# Antibody substitutions against an ASCH domain-containing protein

The target was an ASCH domain-containing protein from Alphaproteobacteria: MPAPRDALEHFAFGDSPATADALLALVLQGKKTATCWAASQGLKGSAPNARYVVLDGAGAPRAVIESTELVQRRFDEVPADFAAEEGEGDLSRAHWAAVHEDCFTREGTFAPDMALWCERFRLVEIIGEGADQ

The starting Fv had these heavy (HC) and light (LC) chains, each numbered sequentially: VH: QVQLQESGPGLVKPSETLSLTCTVSGFSVSSYHWHWVRQAPGKGLEWLGVIYKYGNKGYNTPFTSRLTISVDTSKNQFSLKLSSVTAADTAVYYCARSLDSYIDHWGQGTLVTVSS VL: EIVLTQSPDFQSVTPKEKVTITCRASQSVGSWLHWYQQKPDQSPKLLIKHATILQSGIPSRFSGSGSGTDFTLTINSLEAEDAATYYCQQLYDSPVTFGQGTKLEIK

The predicted pose of the binder on its target:
Amino acid sequence: MPAPRDALEHFAFGDSPATADALLALVLQGKKTATCWAASQGLKGSAPNARYVVLDGAGAPRAVIESTELVQRRFDEVPADFAAEEGEGDLSRAHWAAVHEDCFTREGTFAPDMALWCERFRLVEIIGEGADQ
Amino acid sequence: QVQLQESGPGLVKPSETLSLTCTVSGFSVSSYHWHWVRQAPGKGLEWLGVIYKYGNKGYNTPFTSRLTISVDTSKNQFSLKLSSVTAADTAVYYCARSLDSYIDHWGQGTLVTVSS
Amino acid sequence: EIVLTQSPDFQSVTPKEKVTITCRASQSVGSWLHWYQQKPDQSPKLLIKHATILQSGIPSRFSGSGSGTDFTLTINSLEAEDAATYYCQQLYDSPVTFGQGTKLEIK
């Protein structure tokens, strides 16, 4: 039985309200279908086939996504198709790597061989103006 | 069983647009990444571009101004248009499928000859 | 772009021989190097994915090794049906590139 929206894990992409809005917009457009994070942070409640509520930069629920694949990879082993599925910039791995190195450096976790959780997902629901408040 | 079948005109005049369709059976076209690869007679494989399953596209640099790859989910097809063709575009054209940065299925290929 | 250079371009081989084909990448591709077989008048067929993983349905006489920039495809006991052209391929970064091919013929 799928959990009600309020019982699902909630999160925002990125490390700032502006980044959260930008990455959410890519999800809503169907351009972003993957994400990754430092494995040193643990699974963060992620599991295959689990559903999550994605928040905008103001903390409001805007989408429900469902995990379709969760694998661990080294940063230097993330391939071009995963990088493109994250939906950023020119979709190149080189661009993906530059953005994520910068992010992981701000977190204090960056190393070229750092372990990442790499997650693919699908958009299940777009939450409109009537989102739970 | 995934099957990929290229279709389209086998003869195209110089300066015109080469147009091909790949019909996908056995899986939804929206579940994978889709490539076009060509092979001039007696030559090696040349990658043209990809449309990722979510609609993002990547084109090989020499073709960025002439190539369009698109998907029609209602027909379970994806297509190629290559404008302003010359004799150098004569080749066997393959559609192909990938998910994890490798191509696991290839179409049978269709020869397109560019000649007046 | 990442250039893949295969060696040799051509080899005439005897059945039962061990055959080795190499692929050198102009920069590291990690393990994202794949091998394809193309028989005359046929489409390419995937043999080895991720440098070392044998694709389902491919005979165990085929194997792959390497990482980074240097990769090898090995056919341990060549059979007549293995006469074909072999290509390496990467998609570690865009664009997708292939090696120039290695043609194997039976003596």

Every structure and binding effect described here was predicted by computation, not measured.

## The CDR-L3 and CDR-H2 loops

Trial 1 made LC S94F in CDR-L3, where the serine had only grazed target A80. Predicted affinity decreased sharply, and the starting design remained the parent. The variant could not be placed reliably on the target, perhaps because the ring was too bulky for this spot.

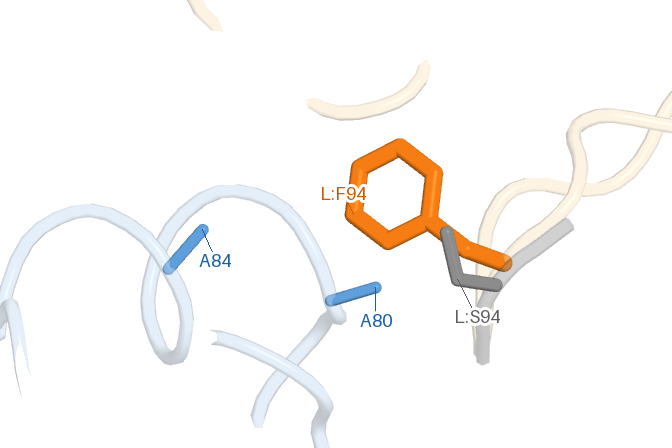
LC S94F near target A80 and A84, with the old side chain gray, the new one orange and target residues blue. Throughout, dashed lines are the polar contacts of just the one model drawn; the text counts only contacts that most of the models share.

Trial 2, HC Y54G, removed a CDR-H2 tyrosine that had rested against target T33. A large predicted gain made this the new parent. Glycine only brushed target G30 and K31, while HC L99 gained a backbone hydrogen bond to target R120. Losing the side chain may have relieved crowding or allowed a backbone shape that glycine adopts easily.

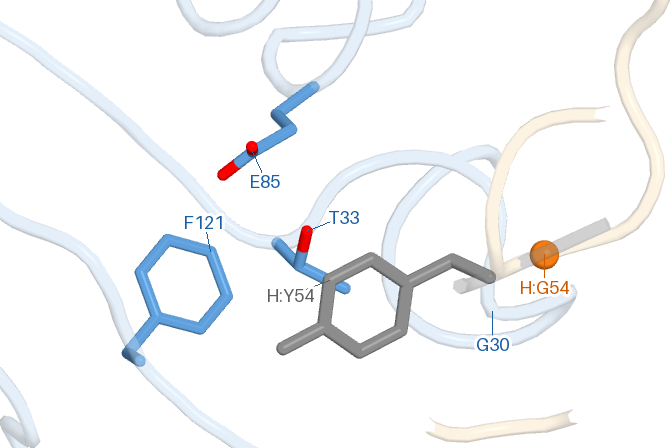
HC Y54G with target G30, T33, E85 and F121.

Next door, trial 3 made HC K53N, replacing a lysine that lay against target E85. Predicted affinity hardly moved, and the parent was kept. Asparagine made only glancing contact with target T33, and the HC L99 hydrogen bond disappeared. Neither that bond nor the lysine's packing seemed essential.

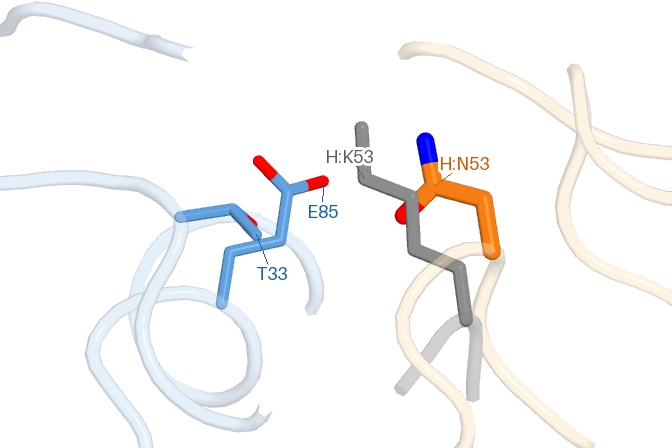
HC K53N with target T33 and E85.

## Around target D81, E85 and R120

Trial 4 tested HC H33Y in CDR-H1, where histidine had packed against target D81 and E85 and hydrogen-bonded to E85. The result was a predicted loss. Tyrosine kept those interactions, and the changes elsewhere matched those in the harmless trial 3, so the contacts did not explain the decrease.

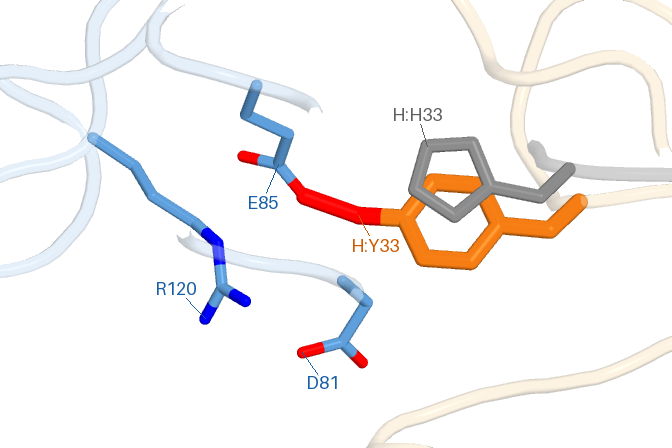
HC H33Y with target D81, E85 and R120.

In trial 5, HC L99T altered the CDR-H3 leucine whose backbone bonded to target R120. Predicted affinity stayed about level, and the parent stood. Threonine lost that bond and only skimmed target D81. New hydrogen bonds from HC N56 and LC D93 to the target backbone may have compensated.

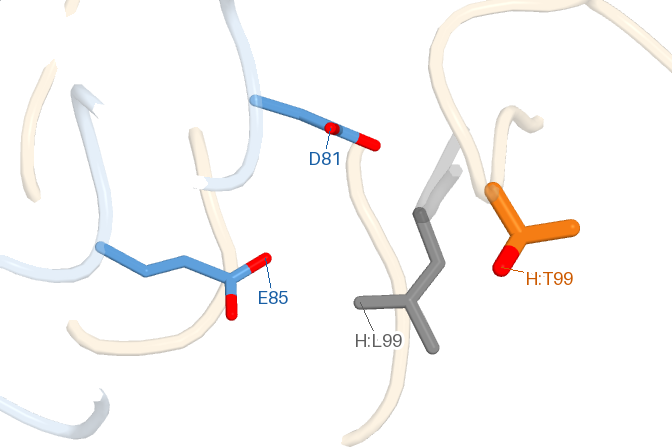
HC L99T with target D81 and E85.

Trial 6 paired HC L99K with LC G30D in CDR-L1. The leucine had bonded through its backbone to target R120, and the glycine had grazed target E77. There was no appreciable predicted change, and neither substitution was kept. Lysine formed a salt bridge with target E69 but sat near positive R120; aspartate formed one with target R74 but sat near negative D76 and E77. LC S31 also lost its bonds to target E77. On this surface of mixed charge, attraction and repulsion plausibly cancelled.

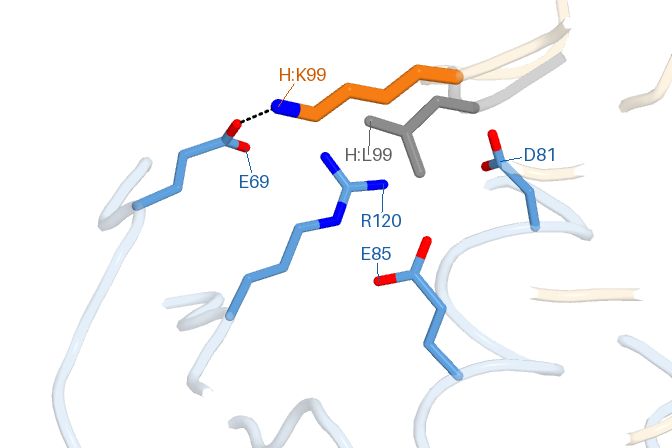
HC L99K with target E69, D81, E85 and R120.

## CDR-L3 beside target A80 and R93

Trial 7 combined LC L91Y and LC S94V. The leucine had packed against target A80 and shared a backbone hydrogen bond with it, while the serine had scarcely reached A80. Predicted affinity increased, and both substitutions entered the parent. Tyrosine preserved the A80 contacts and added packing and a hydrogen bond to target D81, while valine settled against target S92. HC S98 and S101 gained bonds to D81, although HC D100 lost its own. Tyrosine's hydroxyl and valine's compact nonpolar surface could each have helped, but the trial did not separate them.

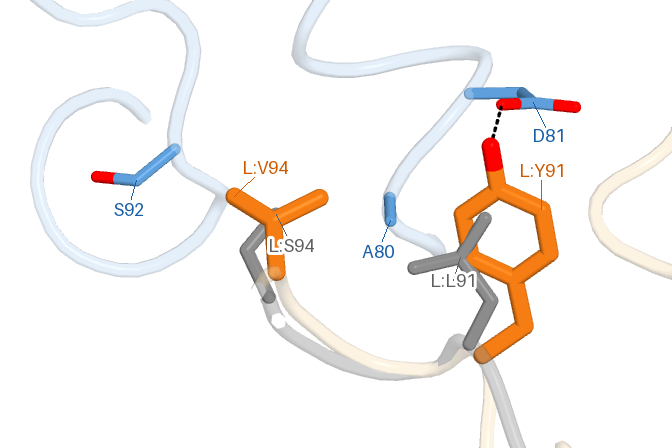
LC L91Y and LC S94V with target A80, D81 and S92.

Trial 8 made LC D93Q. The aspartate had leaned on target R93 and hydrogen-bonded to the backbone of R93 and A94. A large predicted loss followed. Glutamine merely brushed target A80, and HC S98 and S101 lost contacts with target D81. A short, negative side chain probably suited the backbone NH groups of this helical segment better than a longer, neutral one.

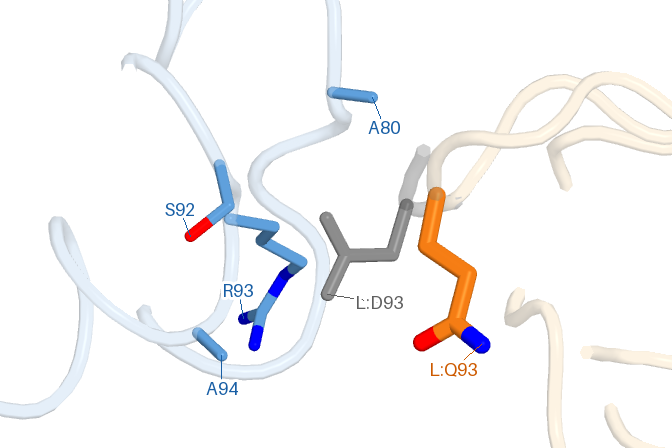
LC D93Q with target A80, S92, R93 and A94.

## The heavy-chain loops and LC Y92

Trial 9, HC H33K, again replaced the histidine that touched target D81 and bonded to E85. Predicted affinity fell steeply. Lysine formed a salt bridge with D81, but it left E85 and approached the positive target R120, while HC S98 lost its D81 bond. The new ion pair apparently could not repay those costs.

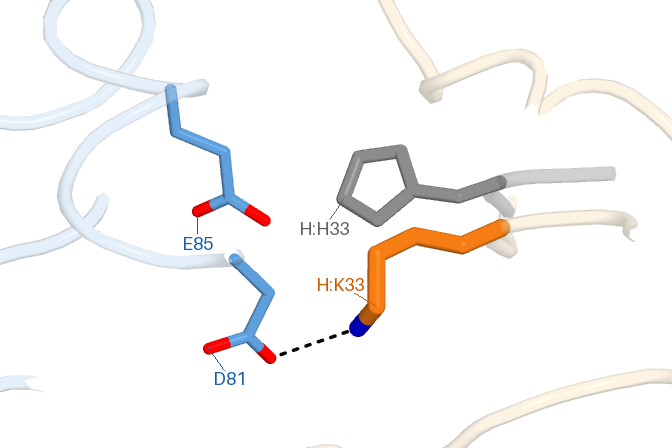
HC H33K with target D81 and E85.

Trial 10 joined HC D100Y to LC Y92Q. The CDR-H3 aspartate had formed a salt bridge with target R120, close to negative E69. The tyrosine had packed against and hydrogen-bonded to target D76 and R93, with its backbone bonded to A80. The pair brought a large predicted loss, and no dependable bound structure emerged. Removing either set of interactions could have been responsible.

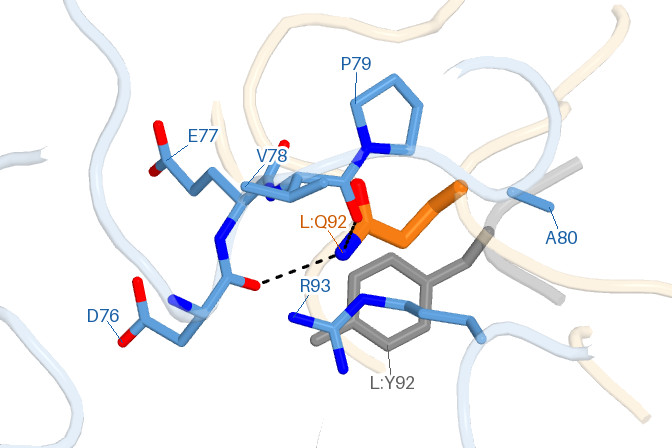
LC Y92Q with target D76, E77, V78, P79, A80 and R93.

Trial 11 made HC L99F and HC D100E. Both old residues had engaged target R120, leucine by packing and a backbone bond, aspartate by its salt bridge. Predicted affinity decreased. Phenylalanine only grazed target D81; glutamate bonded to D81 through its backbone but stayed near target E69 with no salt bridge. HC S98 and LC Y91 lost their D81 bonds. Releasing R120 likely contributed, though neither substitution could be blamed alone.

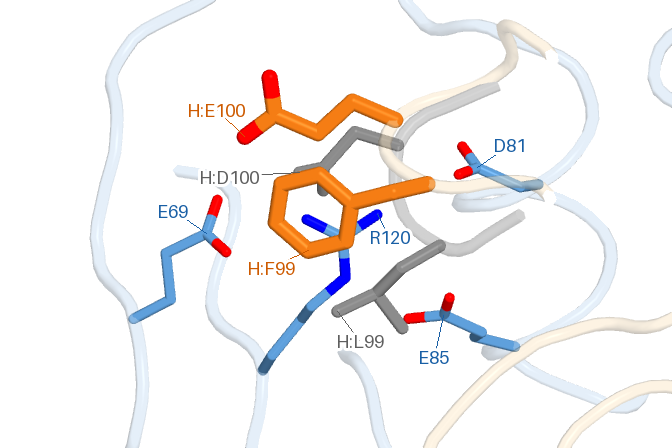
HC L99F and HC D100E with target E69, D81, E85 and R120.

In trial 12, HC G54R replaced the glycine lying lightly against target G30 and K31. The predicted loss was large, and the model found no convincing placement for the antibody. Since tyrosine had also fared much worse than glycine, this position seemed to have little tolerance for big side chains.

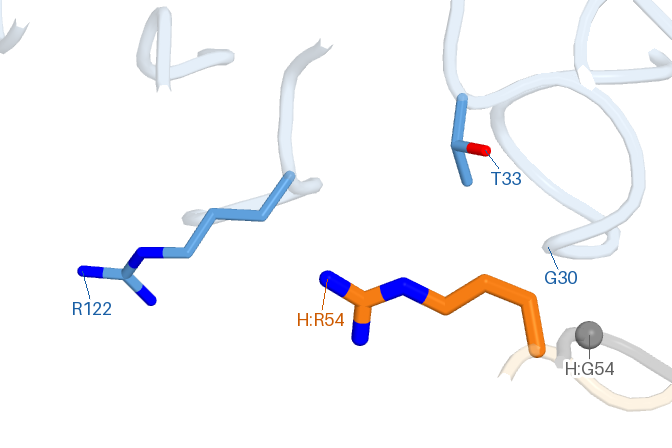
HC G54R with target G30, T33 and R122.

Trial 13 tried HC H33F at the histidine packed against target D81 and bonded to E85. Predicted affinity went down. Phenylalanine lay against target D81, A84 and E85 but could not supply the hydrogen bond, and HC S98 and S101 lost bonds to D81. Because tyrosine had kept the E85 bond and still lost ground, histidine's smaller size may have mattered alongside its polarity.

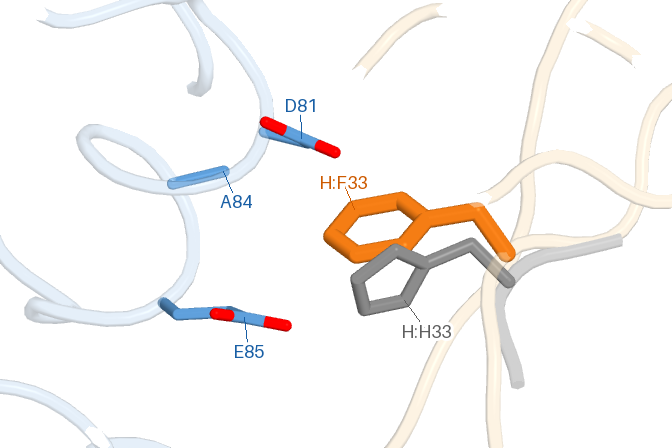
HC H33F with target D81, A84 and E85.

## Loops around target P79 to E85

Trial 14 made LC V96L at a CDR-L3 valine with no persistent target contact. It yielded a predicted gain and became the parent. Leucine only just reached target A80, and LC W32 stopped packing against target E77, so the contacts offered little explanation. The larger side chain might have supported the neighbouring loops.

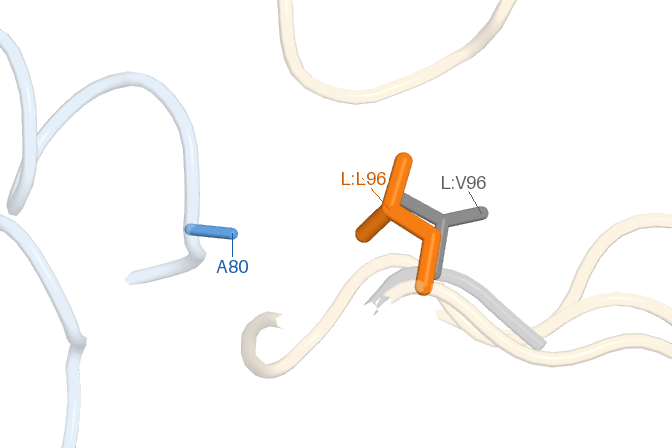
LC V96L with target A80.

Trial 15 tested HC K53S, at a lysine that by then had no lasting contact with the target. Predicted affinity was essentially unchanged, and the parent was retained. Serine made no lasting contact either, which, together with trial 3, suggested a permissive position.

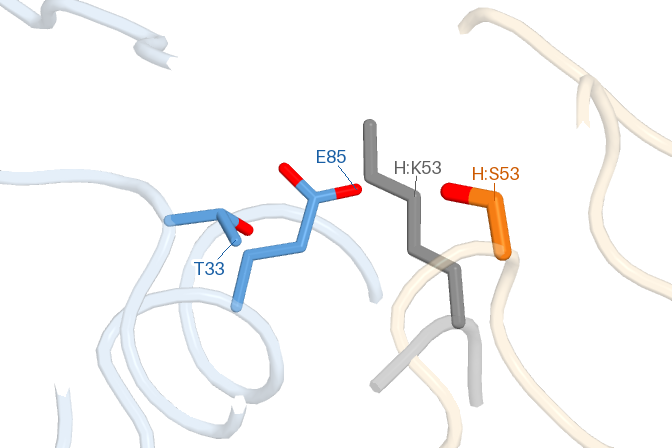
HC K53S with target T33 and E85.

Trial 16 combined LC Y92E and LC V94N. The tyrosine had engaged target D76, A80 and R93, and the valine had rested on target S92. Predicted affinity decreased greatly. Glutamate only brushed A80 and R93, asparagine held no stable contact, and LC S31 lost its bonds to target E77. As in trial 10, losing the broad aromatic surface was a plausible cause, but LC Y92 was never changed alone.

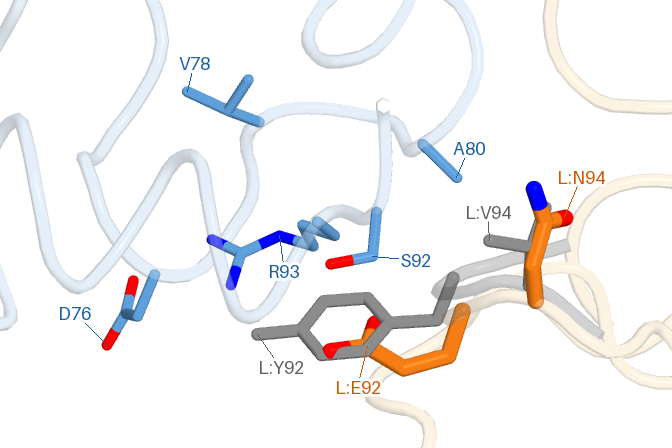
LC Y92E and LC V94N with target D76, V78, A80, S92 and R93.

Trial 17 made HC S101R in CDR-H3, where serine had nestled against target P79 and D81 and hydrogen-bonded to D81. The outcome was a large predicted loss. Arginine kept the packing and formed salt bridges with target E69 and D81, but it lost the bond to the D81 backbone and came near target R73 and R120. Repulsion and bulk probably outweighed the added attraction.

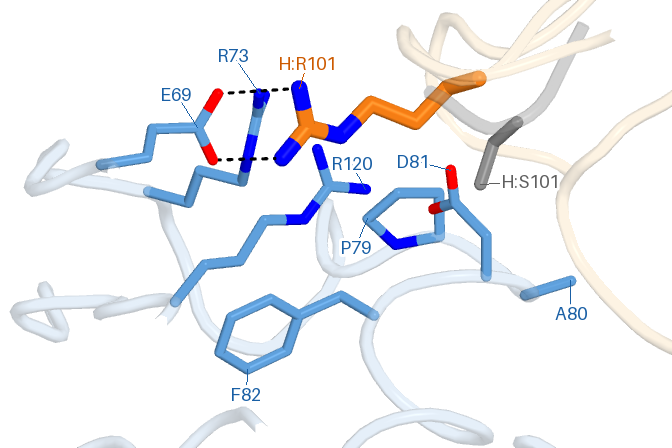
HC S101R with target E69, R73, P79, A80, D81, F82 and R120.

## The whole interface

The best design came from trial 14 and carried HC Y54G with LC L91Y, S94V and V96L, for a large predicted gain over the start.

Its sequence was: VH: QVQLQESGPGLVKPSETLSLTCTVSGFSVSSYHWHWVRQAPGKGLEWLGVIYKGGNKGYNTPFTSRLTISVDTSKNQFSLKLSSVTAADTAVYYCARSLDSYIDHWGQGTLVTVSS VL: EIVLTQSPDFQSVTPKEKVTITCRASQSVGSWLHWYQQKPDQSPKLLIKHATILQSGIPSRFSGSGSGTDFTLTINSLEAEDAATYYCQQYYDVPLTFGQGTKLEIK

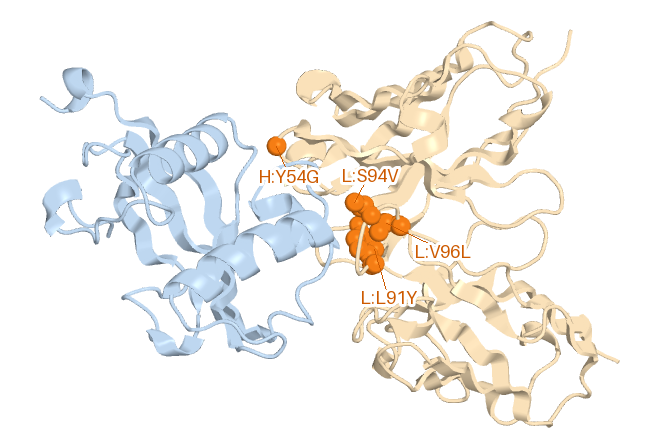
The final complex, with the target pale blue, the binder pale orange and side chains that differ from the start as orange spheres.

The predictions favored a binder that surrounded target D81 and E85 with mostly compact polar groups: histidine at HC 33 and serines at HC 98 and 101, with aspartate at HC 100 facing target R120. HC Y52 and N56 supplied packing against target L91, while glycine was preferred at HC 54.

In the light chain, the favored design held target D76 to D81 with LC S31 and the aromatic residues W32, Y91 and Y92. It used a short acid at LC 93 for the target's helical backbone, with valine at LC 94 and leucine at LC 96. LC Y91 and V94 were supported only as a pair.

HC 53 tolerated change, as did HC 99 to a degree. The predictions argued against large side chains at HC 54, HC 101 and LC 94, and against replacing HC H33 or LC D93. They also gave no reason to add charges beside the target's interleaved acids and arginines, where new salt bridges came with like-charge neighbours and brought no predicted gain.